# Fitting a minibinder to the β-sheet of YigI

An arginine stands between two aspartates on one strand of YigI, a medium/long-chain acyl-CoA thioesterase from Gammaproteobacteria. This row of alternating charges runs along the sheet that our 67-residue minibinder addresses, mainly through its first helix. All structures and outcomes here come from computation, not measurement.

Target sequence: MPKMNTQTILTKVSEFMNTQVPFQALLGLEITEFNPARGEIRFKWQEQLMGNVPQRMLHGGVTATALDTAGGLVAIAGMVDRLESPTEAYLMERLSRCGTIDLRVDYLRPGRGTEFIASATIIRSGNKVAVARMELHNEEGTHIAFGTGTYLVG

Starting binder: DLEGVSEEGREIARDQVEQRKEMYEEEGLDPDDPSISVSVVLLDDDLDVLRRVPFNSFDAALEYLNQ

Backbone model:
Amino acid sequence: MPKMNTQTILTKVSEFMNTQVPFQALLGLEITEFNPARGEIRFKWQEQLMGNVPQRMLHGGVTATALDTAGGLVAIAGMVDRLESPTEAYLMERLSRCGTIDLRVDYLRPGRGTEFIASATIIRSGNKVAVARMELHNEEGTHIAFGTGTYLVG
Amino acid sequence: DLEGVSEEGREIARDQVEQRKEMYEEEGLDPDDPSISVSVVLLDDDLDVLRRVPFNSFDAALEYLNQ
Repeated sequence: MPKMNTQTILTKVSEFMNTQVPFQALLGLEITEFNPARGEIRFKWQEQLMGNVPQRMLHGGVTATALDTAGGLVAIAGMVDRLESPTEAYLMERLSRCGTIDLRVDYLRPGRGTEFIASATIIRSGNKVAVARMELHNEEGTHIAFGTGTYLVG
Repeated sequence: DLEGVSEEGREIARDQVEQRKEMYEEEGLDPDDPSISVSVVLLDDDLDVLRRVPFNSFDAALEYLNQ
């Protein structure tokens, strides 16, 4: 029976998330990089994402969601990369048990811009727990926020 | 108190604190700012959450984790 490799698996997961996750669609999140070295999502400013009406800035929860999503991507990619030719059933079992254990967000600068880029790199990729570092920037390279996340991956 | 915390759990917590402190330094923020609050997640041998412990600084958290 054919076995799936890391790139094939991550492509399938990405297609699922981009098409089947309503919250991702609500925020307009697009996965733009998804591999063990890096997770990246992008989204554009929308009026519904505003949190500070007088200042017209992203809602802090949107920032936190973007960081958490990017961290989760790289954590999942690291987990998938540790698997040896998994069956689809086993993969779905492992994915069903993934989740955020802890998320810390440091809000550095106002969340203003026309496009936002959340990126993550892995700090520790264990069999059960991963640690990621995440950053949110706007289209001009303004560093809006920093995040650290601890993820259950198994 | 590190009772019940695994060595890997301690390393995970240390990685989180160190990465956050490094980001403050990279951004030119004061890592000793009195408004800083640090909370570490302590994991047991099964990597389940035991408790969360607050600190008033990065250095206090790191000193605790390095004992």

That arginine is the target's Arg104, flanked by Asp102 and Asp106. Below, residues numbered above 100 belong to the target and the rest to the binder. Each mutant is compared with the parent sequence, meaning the best design so far.

## The middle of the first helix

Arg14 to Ile is predicted to be neutral. Neither side chain keeps a steady contact with the target, so this helix position seems to contribute little directly. The parent sequence keeps its arginine.

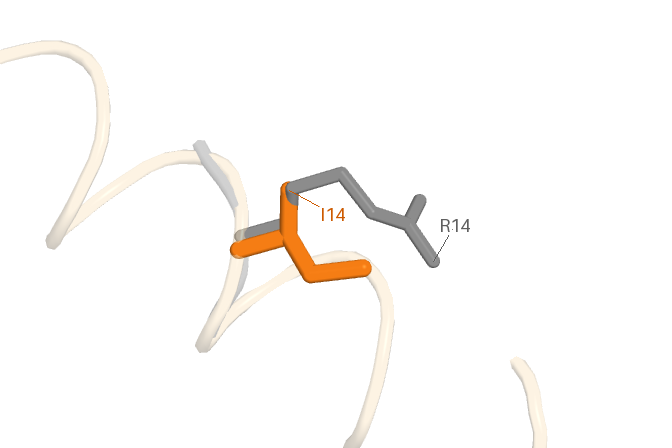
Arg14 to Ile, with the old side chain in gray and the new in orange; target residues, blue in these close-ups, are too distant to appear. In every panel, a dashed line is a polar contact in that particular model; the description keeps to bonds found in a majority of the models.

Gln19 to Glu is predicted to be beneficial. The glutamine lies against Ile123 and hydrogen-bonds to Arg133. Glutamate, nearly identical in shape, keeps the Ile123 contact, reaches Thr148 and forms a salt bridge with Arg133. The added charge pairing probably explains the gain, and Glu19 joins the parent sequence.

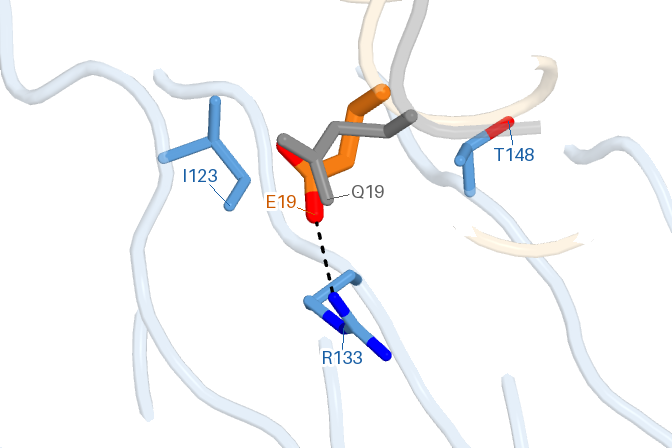
Gln19 to Glu beside the target's Ile123, Arg133 and Thr148.

For Arg20 to Gln, the predicted effect is strongly beneficial. The arginine pairs with Asp106 but holds its positive charge close to Arg104. Glutamine rests against Arg104 without that repulsion and hydrogen-bonds to Thr148. Arg104 also gains a hydrogen bond from the binder's Tyr24 and a contact with Phe58. Relieving the charge conflict appears to be worth more than the lost salt bridge, and Gln20 is carried forward.

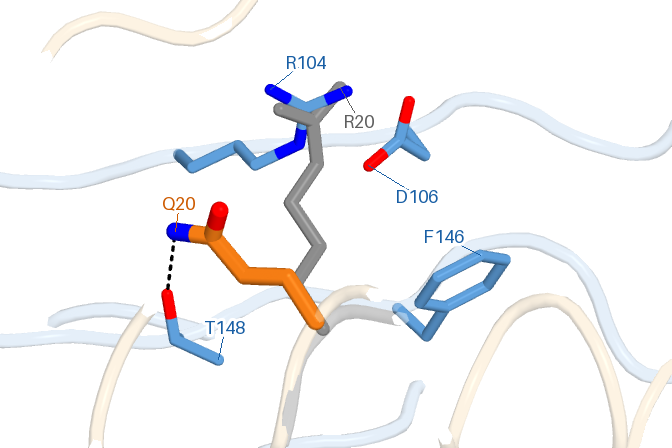
Arg20 to Gln among the target's Arg104, Asp106, Phe146 and Thr148.

## The two ends of the helix

Asp15 to Ala is predicted to be neutral and is not adopted. The aspartate's salt bridge to Arg124 gives way to a simple nonpolar contact. Meanwhile the binder's Glu8 pairs with that arginine, which may compensate.

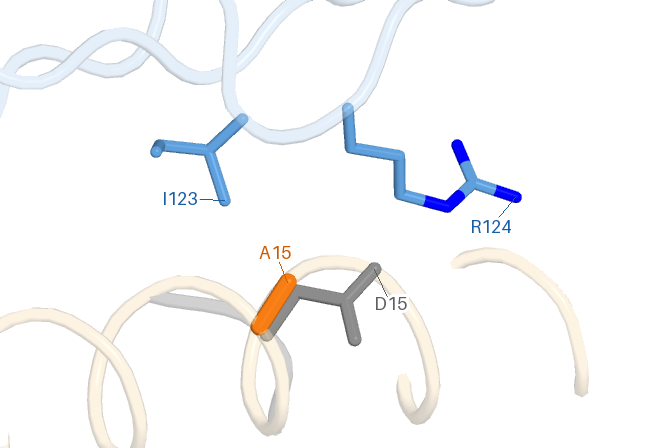
Asp15 to Ala near the target's Ile123 and Arg124.

Asp15 to Gln is predicted to be deleterious. Glutamine replaces the salt bridge with a hydrogen bond to Arg124, and Glu8 again steps in. Since alanine also gives up the charge, the contacts do not explain this difference. Asp15 stays.

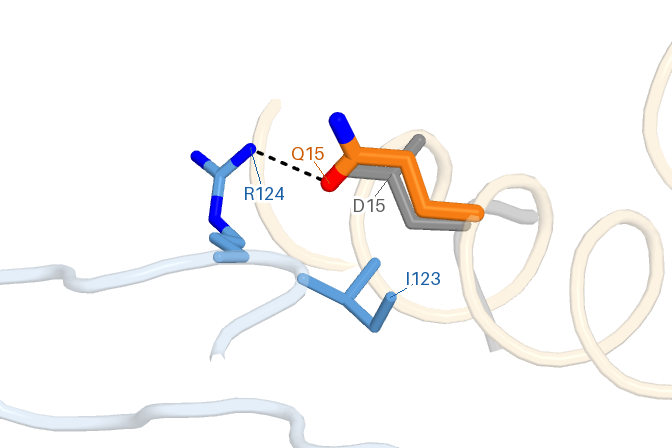
Asp15 to Gln, shown with Ile123 and Arg124 of the target.

At the helix's far end, Glu27 to Leu has a neutral predicted effect. Glutamate touches Leu108, His143 and Phe146 and hydrogen-bonds to the histidine. Leucine loses that bond and the Leu108 contact but still meets both rings, suggesting that covering them may be enough. The parent sequence is unchanged.

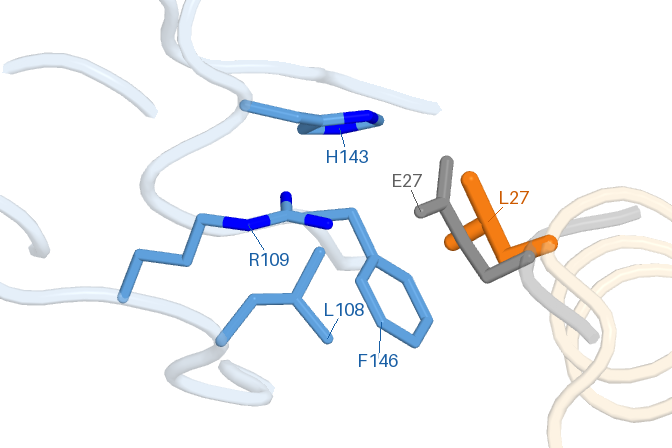
Glu27 to Leu beside the target's Leu108, Arg109, His143 and Phe146.

Ile12 to Trp is predicted to be strongly deleterious. Isoleucine nestles against Arg124 and Val129. Tryptophan extends to Val131 as well, but the binder's Gln16 loses its hydrogen bond to Asp102. The large ring may disturb how the helix sits on the sheet, so Ile12 remains.

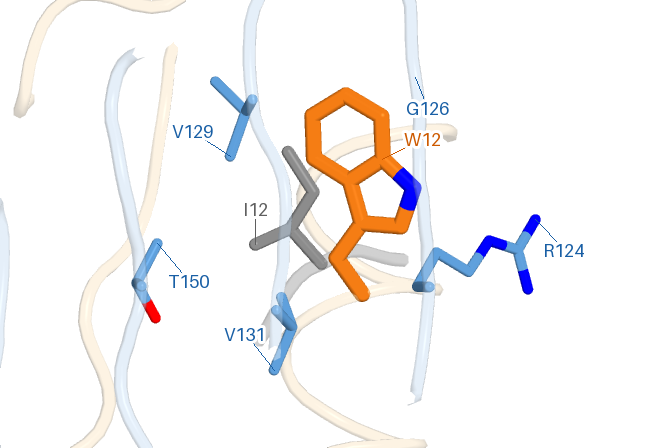
Ile12 to Trp near the target's Arg124, Val129 and Val131.

## The binder's strands and the helix beside them

Arg52 to Pro, in the binder's second strand, is predicted to be neutral and is left out. Arginine hydrogen-bonds to the backbone of Ile101, whereas proline makes no lasting contact. A salt bridge appears between the binder's Asp48 and the target's Lys128, perhaps offsetting the loss.

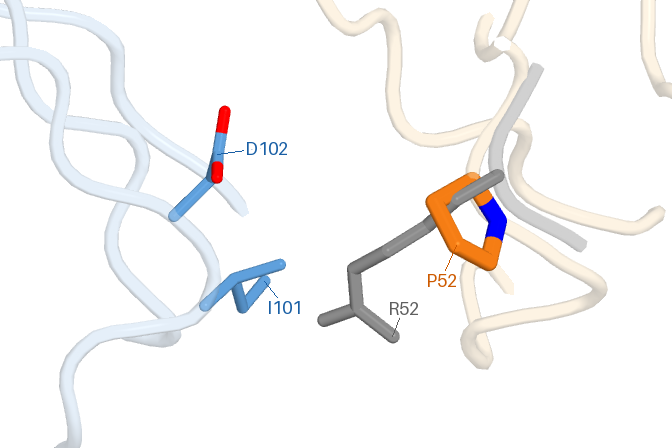
Arg52 to Pro next to the target's Ile101 and Asp102.

Back on the helix, the prediction for Glu26 to Tyr is strongly deleterious. Glutamate forms a salt bridge with Arg133, although it also sits near the like-charged Glu135. Tyrosine finds no stable partner. The bridge seems to outweigh the repulsion, and Glu26 is retained.

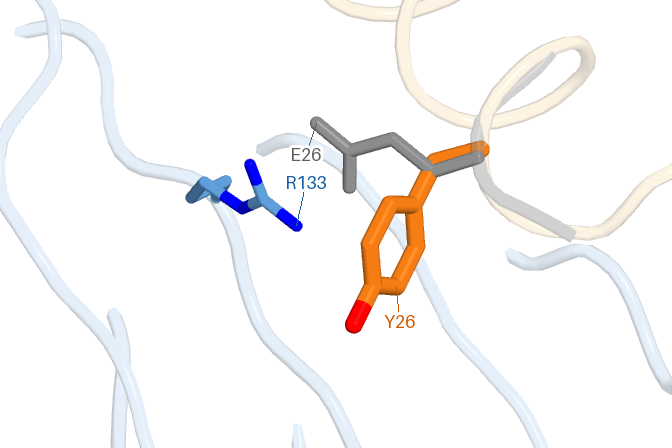
Glu26 to Tyr with the target's Arg133.

Together, Gln16 to Ala, Val41 to Ile and Leu43 to Val are predicted to be deleterious. Alanine cannot make the helix glutamine's hydrogen bonds to Asp102 and Thr150, and only grazes Val131 and Thr148. In the first strand, Ile41 preserves the Asp102 contact, while the shorter Val43 loses Val129. Either loss could matter, and none of the substitutions is kept.

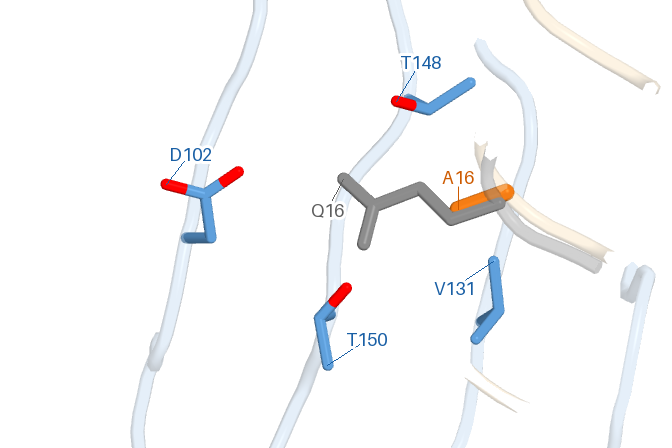
Gln16 to Ala among the target's Asp102, Val131, Thr148 and Thr150.

## Around Arg133 and Phe146

The helix mutant combining Gly9 to Ala, Arg14 to Ile and Met23 to Ile is predicted to be strongly deleterious. Positions 9 and 14 have no steady target contact before or after. Ile23 meets Arg133 and Phe146 just as methionine does, while the binder's Leu43 shifts from Val129 to Ile101. Ile14 was neutral in an earlier background, which points toward the other substitutions, but the contacts offer no clear cause. The parent sequence stands.

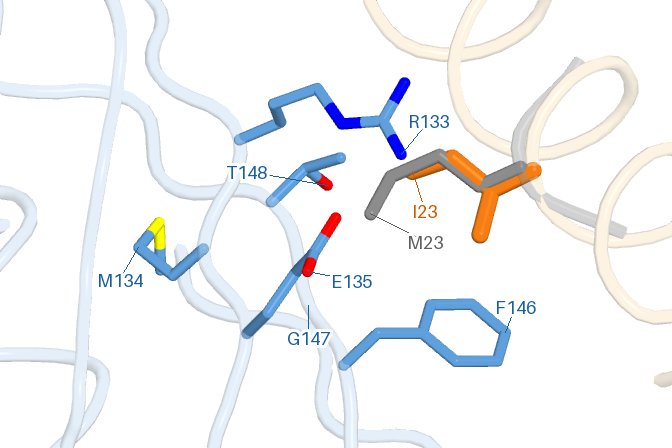
Met23 to Ile near the target's Arg133, Glu135 and Phe146.

Glu26 to Met is predicted to be deleterious. Methionine merely brushes Arg133 and cannot pair with its charge. Like tyrosine, it removes the salt bridge, strengthening the case for keeping an acid here.

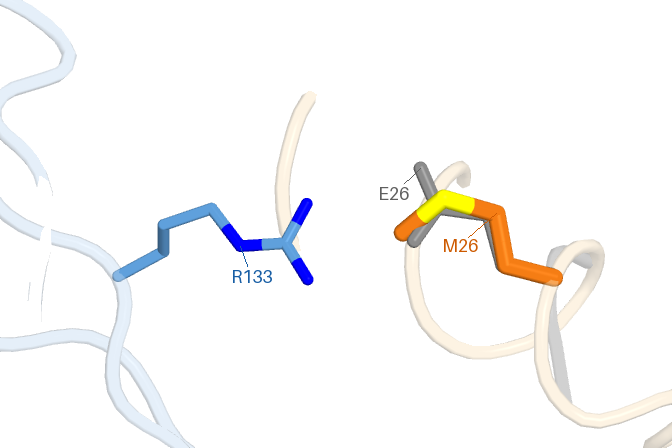
Glu26 to Met beside the target's Arg133.

## Along the face of the sheet

Ser37 to Asp, in a binder loop, is predicted to be neutral. Both residues hydrogen-bond to Arg104 through their own backbone, which is probably why the side chain makes little difference. Serine stays.

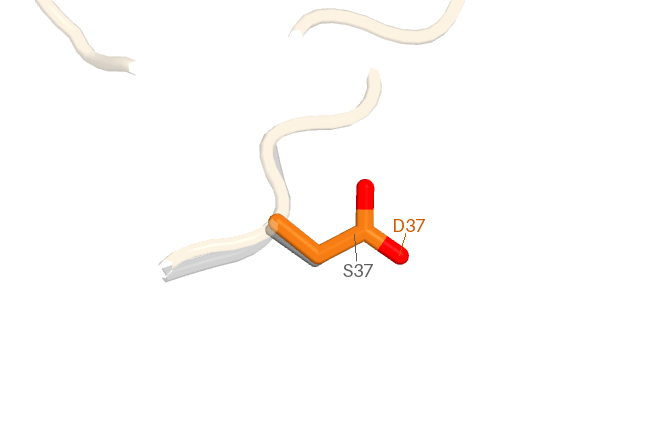
Ser37 to Asp, with no target residue near enough to be drawn.

With Ile12 to Thr, the predicted outcome is deleterious. Threonine gains a hydrogen bond to Arg124 but gives up isoleucine's packing against that residue and Val129. Alongside the tryptophan result, this suggests a need for a medium-sized hydrophobic side chain, and Ile12 is kept.

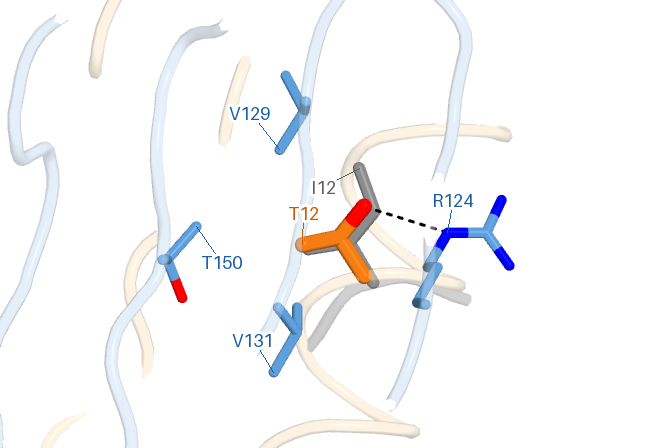
Ile12 to Thr near the target's Arg124, Val129, Val131 and Thr150.

Gln20 to Phe is predicted to be strongly deleterious. The ring spreads across Arg104, Asp106, Phe146, Gly147 and Thr148, but cannot hydrogen-bond to the threonine. The binder's Tyr24 and Phe58 also lose their hold on Arg104. Broader contact apparently cannot replace this network, so Gln20 remains.

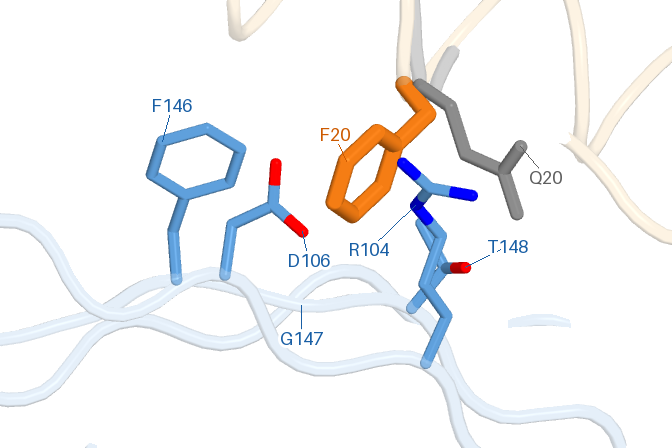
Gln20 to Phe among the target's Arg104, Asp106, Phe146, Gly147 and Thr148.

A mutant carrying Glu11 to Lys, Met23 to Val and Glu27 to Asp is predicted to be strongly deleterious and is set aside. It has no reliable modelled placement on the target, so its contacts are unknown. Lysine would put a positive charge where Glu11 pairs with Arg124, and the shorter valine and aspartate might fall short of Phe146 and His143. The blame cannot be assigned to any one of them.

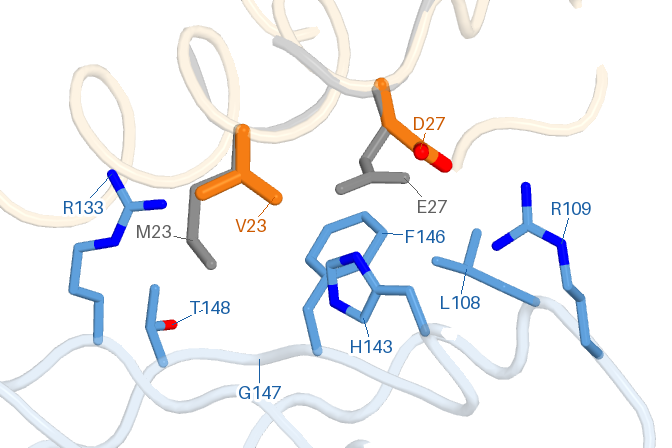
Met23 to Val and Glu27 to Asp, overlaid on the parent's pose near the target's Arg133, His143 and Phe146.

On its own, Met23 to Trp is predicted to be strongly deleterious. Tryptophan keeps methionine's contacts with Arg133 and Phe146, adds Glu135 and His143, and hydrogen-bonds to the backbone of Gly147. These additions do not explain the decline, though the rigid ring may be too bulky. It is not carried forward.

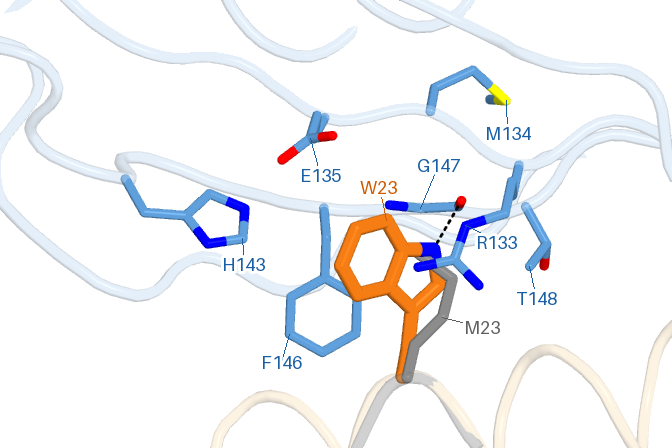
Met23 to Trp among the target's Arg133, Glu135, His143, Phe146 and Gly147.

## The helix and the binder's loops

The combination of Asp15 to Glu, Ile36 to Val and Asp48 to Asn is predicted to be deleterious. Glu15 maintains the Arg124 salt bridge, and neither loop position touches the target consistently before or after. The binder's Phe58 loses contact with Arg104, but the cause is unclear. The parent sequence is unchanged.

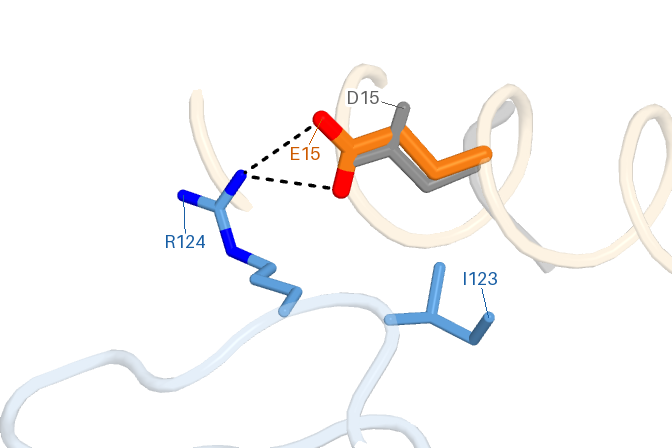
Asp15 to Glu beside the target's Ile123 and Arg124.

Met23 to Gln, Val41 to Pro and Leu47 to Ala are jointly predicted to be beneficial. Glutamine preserves the Arg133 and Phe146 contacts and hydrogen-bonds to the Gly147 backbone. Pro41 still meets Asp102, the loop's Ala47 keeps Lys128 but releases Val129, and the binder's Leu43 gains Ile101. A slender side chain may make the Gly147 bond more comfortably than tryptophan does, but no substitution here can be credited alone. All three are adopted.

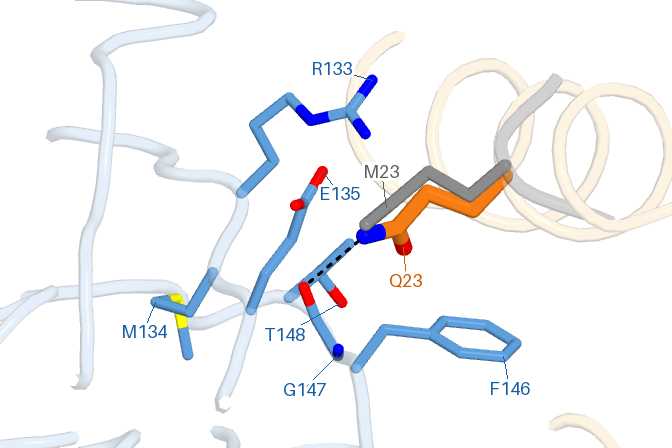
Met23 to Gln near the target's Arg133, Phe146, Gly147 and Thr148.

## What the YigI sheet asks of a binder

That mutant is the best design overall, carrying Glu19, Gln20, Gln23, Pro41 and Ala47. It is predicted to be a large improvement on the start, and its interface is modelled with confidence.

Final binder: DLEGVSEEGREIARDQVEEQKEQYEEEGLDPDDPSISVSVPLLDDDADVLRRVPFNSFDAALEYLNQ

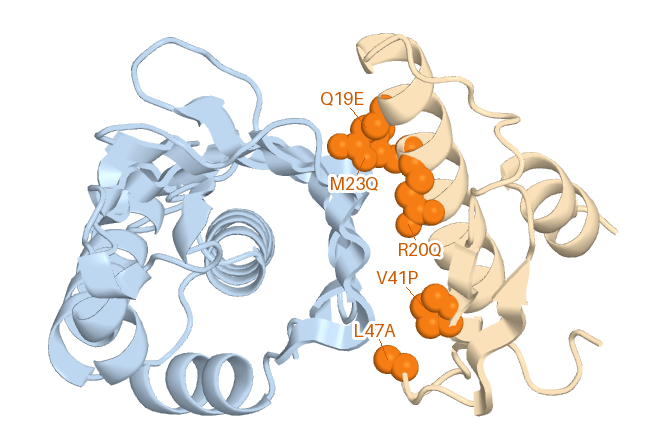
The final complex, with the target in pale blue, the binder in pale orange and the side chains changed from the start as orange spheres.

The predictions favor a helix that answers each target arginine differently. Arg133 is best met by acids at binder positions 19 and 26. Arg104 suits an uncharged, polar glutamine at 20, which bonds to Thr148 while Tyr24 and Phe58 engage the arginine. Arg124 pairs with Glu11 and Asp15, although the charge at 15 appears dispensable, and a medium-sized hydrophobe at 12 covers it and Val129.

The best model also has Gln16 bonding to Asp102 and Thr150, Gln23 reaching the Gly147 backbone, and Leu43 against Ile101 and Val129, though these were only varied in combinations. Positions 14, 27, 37 and 52 each tolerate the one substitution tested there alone.

The predictions argue against a positive charge at 20, the loss of the acid at 26, a small polar residue at 12, and large aromatic rings at 12, 20 or 23. On this sheet, they favor matched charges and well-fitted side chains over simply touching more of the target.